Interviewer: The target is a glutaredoxin domain-containing protein from Xanthomonadales: MLNRLRKFLPLLLIPAFFMAGLYGGPKAVALYNTVFPPKEYTTGDHDALYAKVGNDVVIYTTSTCPFCAQARALFAAKGVKYTEYQIDKSKTANDEFAAKGGIGVPLVYIGDRRIDGYRETAILEALKAIGAQR

The starting minibinder is: HFEKALIANFLAGFKVGVMLNPPESFHPSKEELEKAKRIIEKAFELYINYISGDEEGFEKTYEELMEEIAQ

The predicted pose of the binder on its target:
Amino acid sequence: MLNRLRKFLPLLLIPAFFMAGLYGGPKAVALYNTVFPPKEYTTGDHDALYAKVGNDVVIYTTSTCPFCAQARALFAAKGVKYTEYQIDKSKTANDEFAAKGGIGVPLVYIGDRRIDGYRETAILEALKAIGAQR
Amino acid sequence: HFEKALIANFLAGFKVGVMLNPPESFHPSKEELEKAKRIIEKAFELYINYISGDEEGFEKTYEELMEEIAQ
């Protein structure tokens, strides 16, 4: 009887550990972020990017991303001039996105701030910091 | 190999779960989704190598999986 249990143990535990990680991982990260809140943006020197496009608001998007549509709507509502790179439409834009370490869209550059994702409060604060809101 | 298989499958699930359920309002890129698929496929391949007794295949797949997870 014990020998039969040993034969089945690997068959049950290995997929069980995968599933534990799959469902437990997001919950563990959420708890960690509650205790140690991450920065909503990072700072850096993005002057080369802005000189290339003649703008200090640049976003990387895809044409079908709902959060990207929200970012576009926010910029339109605020009357903000921005440059958009659609990484699903341009290989060059996709290569730049990857070179910047992009893992998802929208990727937002405003002044010295980089914002990963649609973070409305962080975007509005960045726009205020550069005086772009009207 | 049993301990390696357990740890690798847990870490693979953890990575995939976090990649597909980001805590922030963004959509994963196509490249990130393809990476998640590769991790799932490697975790399953590792499991198959373990139960089939393919020790050489197991070690190769384990190293490849751990490298994908670490990126």
């Amino acid at each position: 009887m014990l020998n039969r249990l040993r034969k089945f143990l690997p068959l049950l535990l290995i997929p069980a550990f995968f599933m534990a990680g799959l469902y437990g991982g997001p919950k563990a990260v959420a708890l960690y972020n509650t205790v140690f809140p991450p920065k909503e943006y990072t700072t850096g020197d993005h002057d080369a990017l802005y000189a290339k496009v003649g703008n200090d608001v640049v976003i990387y998007t895809t044409s079908t991303c709902p959060f990207c549509a929200q970012a576009r709507a926010l910029f339109a509502a605020k009357g903000v001039k921005y440059t958009e790179y659609q990484i699903d439409k341009s290989k060059t834009a996709n290569d730049e996105f990857a070179a910047k370490g992009g893992i998802g869209v929208p990727l937002v550059y405003i002044g010295d701030r980089r914002i990963d994702g649609y973070r409305e409060t962080a975007i509005l604060e960045a726009l205020k910091a550069i005086g772009a809101q009207r | 190999h049993f301990e390696k298989a357990l740890i690798a499958n847990f870490l693979a699930g953890f990575k995939v779960g976090v990649m597909l359920n980001p805590p922030e309002s963004f959509h994963p890129s196509k490249e990130e989704l393809e990476k998640a698929k590769r991790i799932i496929e490697k975790a399953f391949e590792l499991y198959i190598n373990y139960i089939s007794g393919d020790e050489e295949g197991f070690e190769k797949t384990y190293e490849e999986l751990m490298e994908e997870i670490a990126q």

Designer: All structures and binding effects here are model predictions, not experimental findings.

Interviewer: True or false: the binder edit I40→L strengthens binding.

Designer: False; predicted binding is essentially unchanged. In the binder's second helix, isoleucine only grazes target F18, while leucine rests against it. That brings no clear gain, so the starting design remains the incumbent.

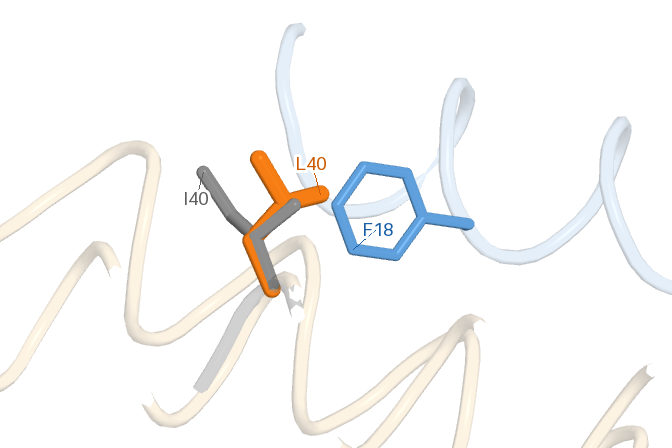
I40→L beside target F18, with the old side chain gray, the new one orange and target residues blue. The close-ups each come from a single predicted structure, whose polar contacts are dashed; some don't hold up in repeat predictions, and the text doesn't count them.

Interviewer: What consequence does L6→I + P28→H have?

Designer: Predicted binding weakens, so both are dropped. First-helix position 6 still meets target L13, I14 and F17, and loop position 28 still skims target I103 and G104. The contacts don't explain the loss.

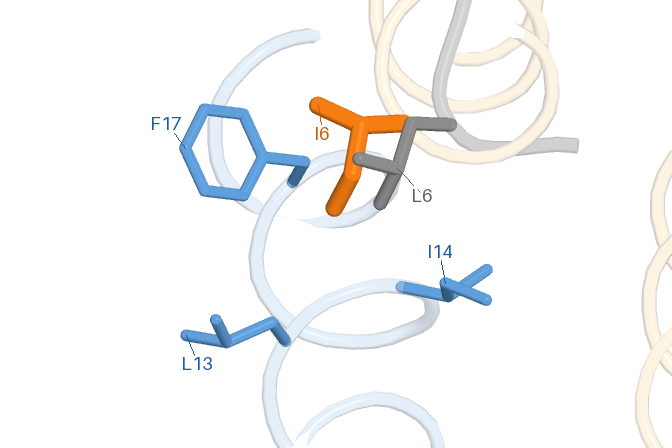
L6→I with target L13, I14 and F17.

Interviewer: How does Y50→I compare with the incumbent?

Designer: It matches closely in predicted affinity and is not kept. The second-helix tyrosine lies against target I14, whereas isoleucine only brushes target L11 and I14. Binder Y47 also loses its hydrogen bond to the target's L11 backbone, apparently at little cost.

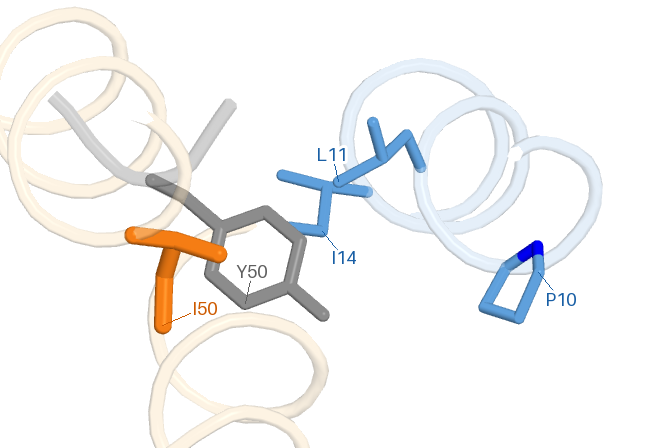
Y50→I with target P10, L11 and I14.

Interviewer: True or false: F26→E strengthens binding.

Designer: False; predicted binding gets weaker, and the incumbent stands. The loop phenylalanine covers target I103, G104 and G117, while glutamate only grazes target F67 and V105. Binder S25 and H27 lose their backbone hydrogen bonds to target Y118 and V105. A charge probably suits this nonpolar spot poorly, unsettling the loop.

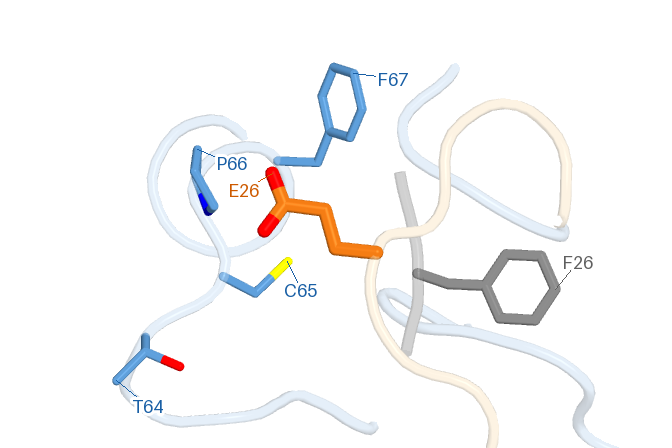
F26→E near target T64, C65, P66 and F67, with the old binder laid onto the new pose.

Interviewer: What does F26→M + H27→E do?

Designer: Predicted binding becomes stronger, making this the incumbent. Methionine keeps phenylalanine's partners and adds target D116. Glutamate retains the backbone bond to target V105 and reaches target C65. A flexible, nonpolar chain may fit position 26 better, but neither edit can be credited alone.

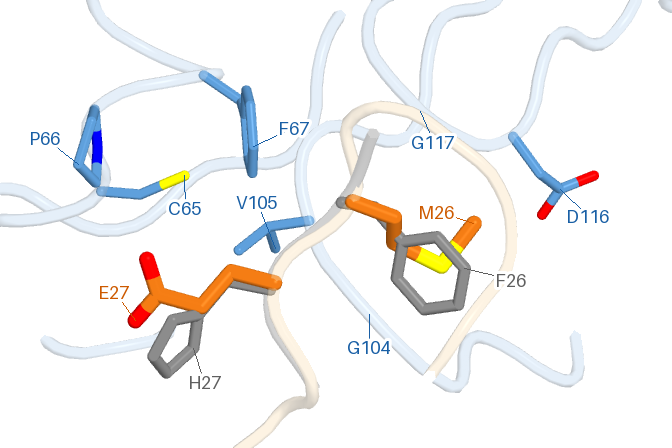
F26→M + H27→E with target C65, G104, V105, D116 and G117.

Interviewer: How does E32→T compare?

Designer: Predicted affinity is about level, so the incumbent stays. Early in the second helix, glutamate leans on target I103, whereas threonine hydrogen-bonds to its backbone. Binder Y50 also picks up target L11, without evident benefit.

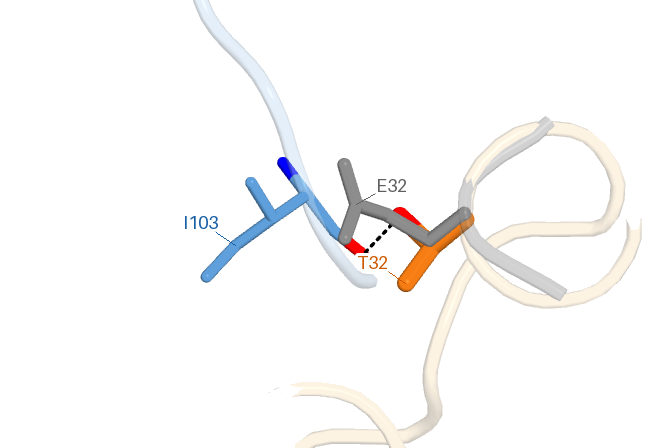
E32→T beside target I103.

Interviewer: True or false: M26→K + E27→Y strengthens binding.

Designer: False; predicted binding weakens, and we keep neither. Tyrosine preserves glutamate's contacts, but lysine holds only target G117 of methionine's partners. Binder S25 loses a hydrogen bond to target Y118, although binder E24 gains a salt bridge with target R119. Again, charge at 26 is a plausible culprit.

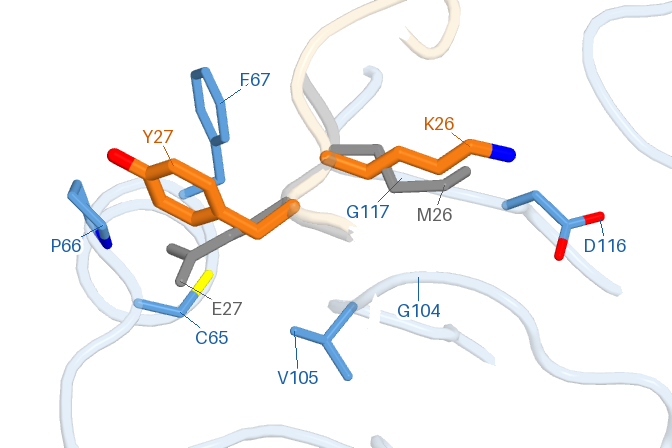
M26→K + E27→Y with target C65, G104, V105, D116 and G117.

Interviewer: What follows from F10→Y + A12→I + G17→E?

Designer: Predicted binding is far weaker, and the set is discarded. In the incumbent's first helix, F10 meets target F17, A20 and G21, A12 meets target F18, and G17 skims target L22 and P26. The variant has no reliable placement, so added bulk and polarity against this greasy surface are only suspects.

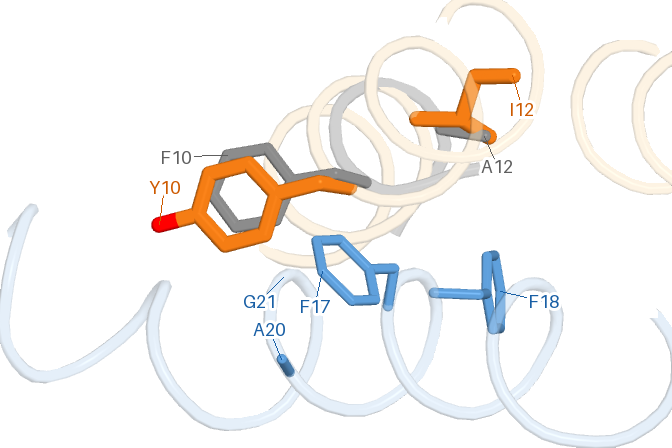
F10→Y and A12→I with target F17, F18, A20 and G21.

Interviewer: How does S29→L + E32→K compare?

Designer: It falls far short in predicted affinity and is dropped. Binder S29 touches target F97 and bonds to the target's I103 backbone through both backbone and side chain, while binder E32 rests on that isoleucine. Leucine lacks serine's hydroxyl, which may matter, but the variant's pose is too uncertain to tell.

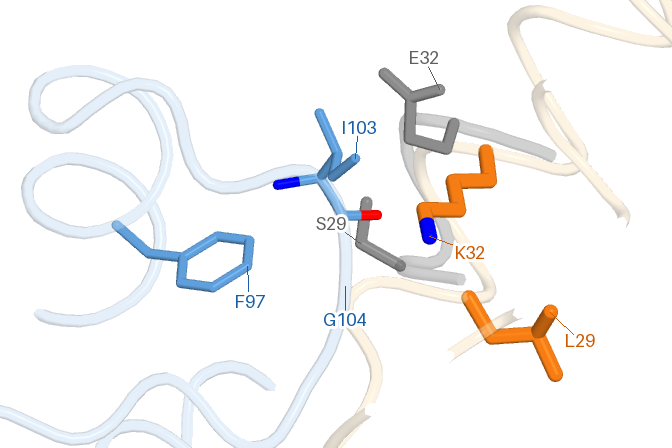
S29→L + E32→K, laid onto the earlier design's pose, with target F97, I103 and G104.

Interviewer: True or false: E24→N strengthens binding.

Designer: True; predicted binding improves, giving a new incumbent. The loop glutamate only brushed target G117 and R119. Asparagine lies against that arginine, hydrogen-bonds to it and makes a backbone bond with target Y118, though binder S25 gives up a bond there. The shorter, neutral amide seems to seat the loop better.

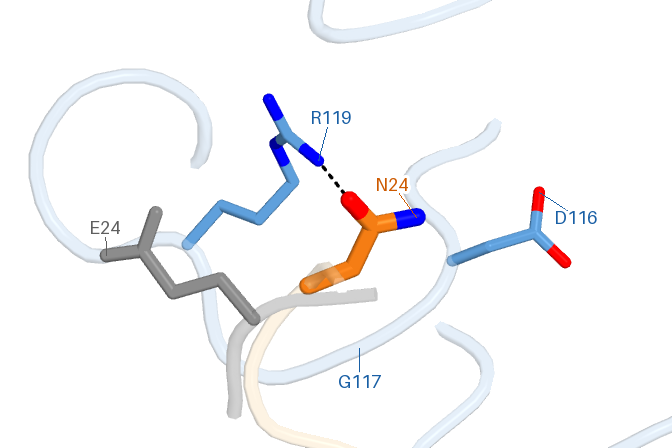
E24→N with target D116, G117 and R119.

Interviewer: What is the effect of L6→A + S25→H + E27→H?

Designer: Predicted binding becomes weaker, so none carries forward. Alanine keeps target F17 but loses target L13 and I14. H25 adds a hydrogen bond to the target's Y118 backbone, while H27 lets go of target C65. The lost packing may outweigh the new bond.

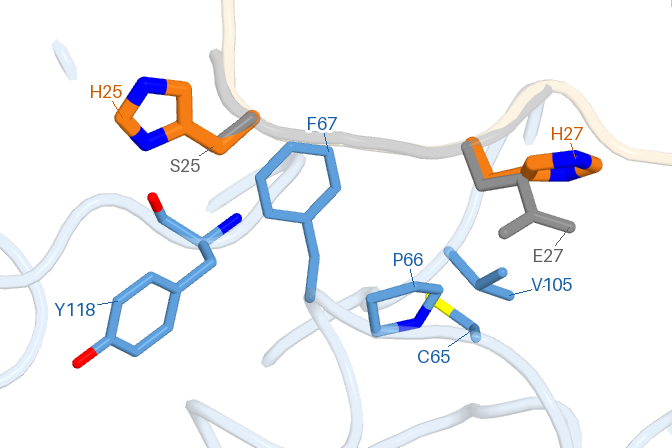
S25→H and E27→H with target C65, F67, V105 and Y118.

Interviewer: How does N9→S + G17→K compare?

Designer: It is predicted to bind far more weakly and is set aside. Serine keeps target F18 but loses target I14. Lysine reaches target L22 and V29, while binder G13 loses its backbone bond to target L22 and binder F14 and V18 leave target G25. A long side chain at 17 may push the helices out of register.

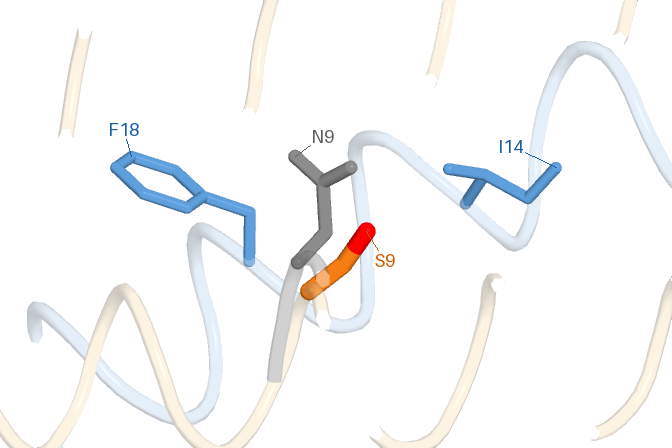
N9→S with target I14 and F18.

Interviewer: True or false: L6→M + N9→Y + P28→F strengthens binding.

Designer: False; predicted binding is much weaker, and the incumbent holds. Tyrosine adds target P15 and phenylalanine settles against target I103. However, methionine loses target L13 and I14, and binder A43 leaves target F18. The larger rings may disturb the fit, though no edit is isolated.

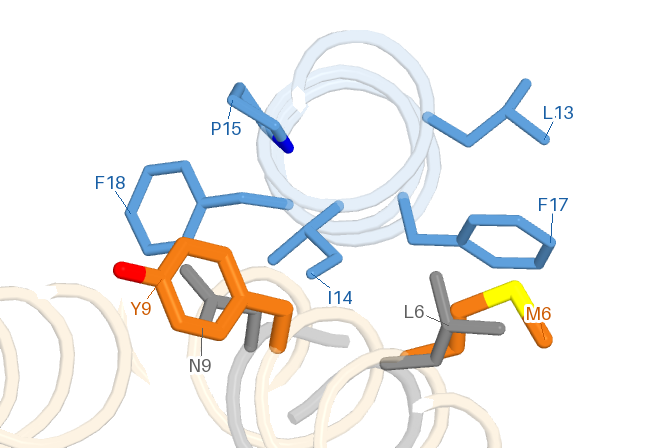
N9→Y and L6→M with target L13, I14, P15, F17 and F18.

Interviewer: What consequence does I40→A have?

Designer: Essentially none is predicted, so isoleucine stays. Alanine grazes target F18 much as isoleucine does. Together with the leucine result, this suggests position 40 contributes little.

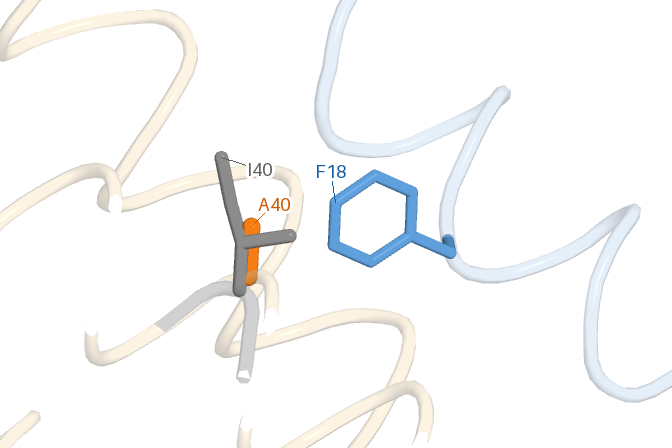
I40→A beside target F18.

Interviewer: How does V16→L + A43→L compare?

Designer: It falls short in predicted affinity and is not kept. Position 16 switches from target L22 to F18, which binder position 43 still touches. Binder A12 loses that ring, and binder Y47 loses target P15 and its bond to target L11. The leucines probably crowd the space around target F18.

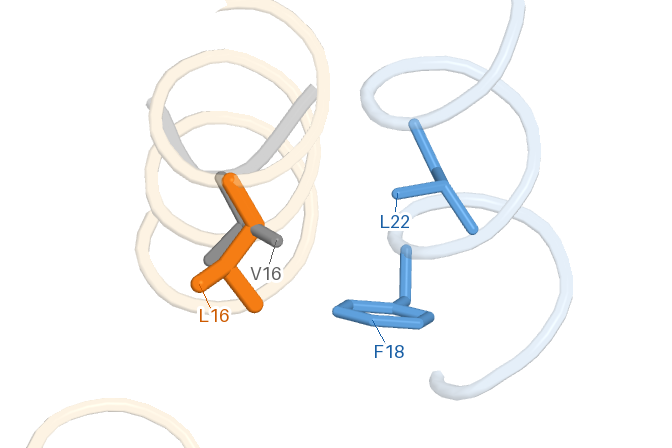
V16→L with target F18 and L22.

Interviewer: True or false: E27→F + P28→L + I51→E strengthens binding.

Designer: False; predicted binding gets weaker, so the incumbent remains. The loop positions keep their partners, and second-helix position 51 still meets target L11. The contacts offer no explanation, though losing proline's rigidity or placing a charge against leucine could cost something.

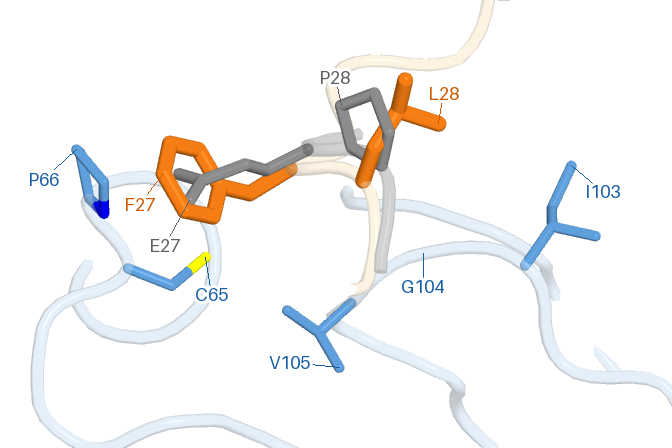
E27→F and P28→L with target C65, P66, I103, G104 and V105.

Interviewer: What does F2→Y + N9→L + G13→M do?

Designer: Predicted binding becomes far weaker, and the set is dropped. Tyrosine keeps target P10 but loses target L13 and I14, and leucine moves from target I14 and F18 to F17. Glycine's backbone bond to target L22 gives way to methionine's contacts with target I14, F17 and F18. The first helix seems to shift, perhaps because only glycine allowed so close an approach.

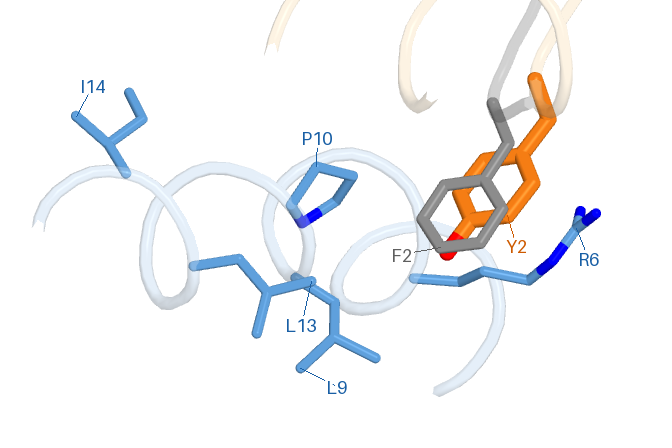
F2→Y with target P10, L13 and I14.

Interviewer: How does F2→V + V18→Y + E32→D compare?

Designer: It falls well below the incumbent in predicted affinity and is discarded. Valine loses target L13 and I14, tyrosine keeps target V29 but loses target G25, and aspartate hardly reaches target I103. Binder S29 also loses target F97 and its backbone bond to target I103. Both the helix and the loop appear to loosen.

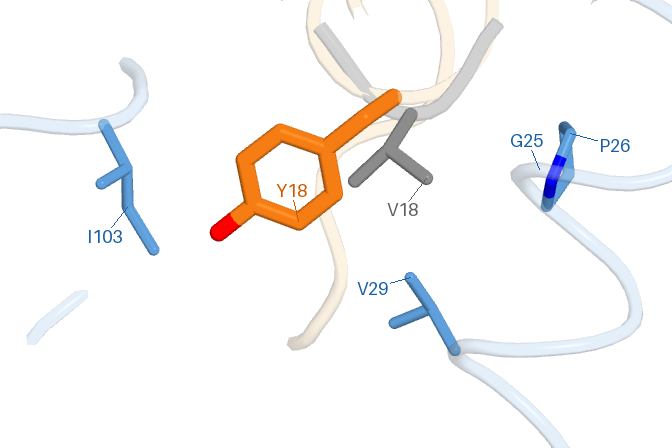
V18→Y with target G25, P26, V29 and I103.

Interviewer: True or false: E32→T + L33→R + Y62→F strengthens binding.

Designer: True; predicted binding improves, and this becomes the incumbent. Threonine again trades packing against target I103 for a bond to its backbone, and binder P23 gains target V29. Positions 33 and 62, in the second and third helices, have no lasting target contact before or after. Since E32→T alone was neutral, the others may help through the binder's own fold, though the contacts don't show how.

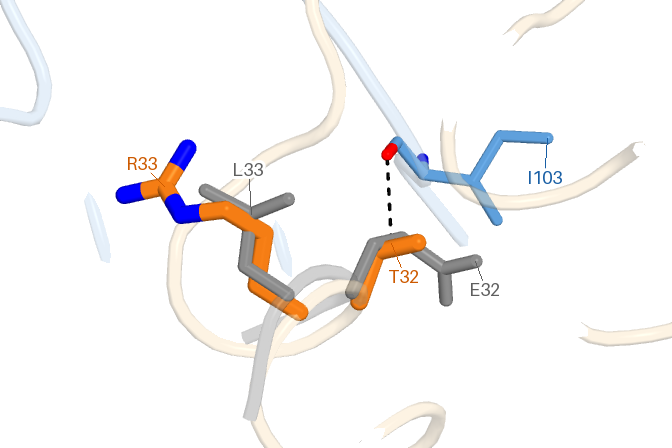
E32→T and L33→R with target I103.

Interviewer: Which design is best overall?

Designer: This one, carrying E24→N + F26→M + H27→E + E32→T + L33→R + Y62→F. It is predicted to bind far better than the start, with a confidently modelled interface: HFEKALIANFLAGFKVGVMLNPPNSMEPSKETREKAKRIIEKAFELYINYISGDEEGFEKTFEELMEEIAQ

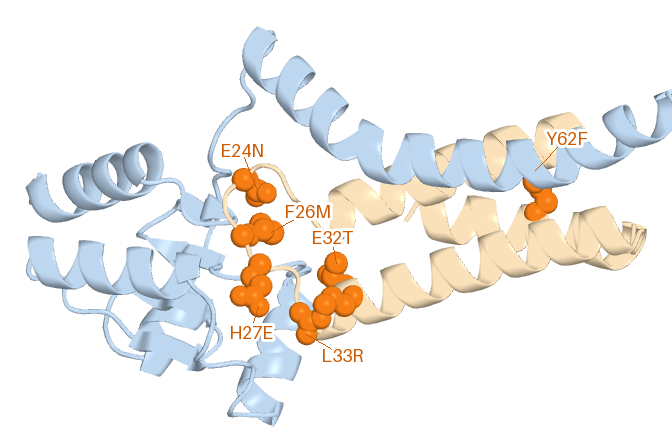
The final complex, with the target pale blue, the binder pale orange and side chains that differ from the start as orange spheres.

Interviewer: What does this target want from a binder?

Designer: The predictions favor a close, mostly nonpolar fit along the target's helical stretch from P10 to V29. Binder F2, L6, F10 and F14 supply large hydrophobic side chains, supported by N9 and Y47, while A12, G13, G17 and A43 stay small.

They also favor a binder loop fastened by backbone hydrogen bonds, from S25, E27 and S29 to target Y118, V105 and I103 respectively. Position 24 prefers asparagine, which in the final model lies against target R119 and bonds to the target's D116 backbone. Position 26 suits a nonpolar chain, with methionine alongside E27 faring best. Binder positions 40 and 50 look tolerant.

Avoid charge at 26. The predictions also discourage enlarging the small helix residues, shrinking F2 or L6, and replacing P28 or S29, though those warnings rest on combined edits.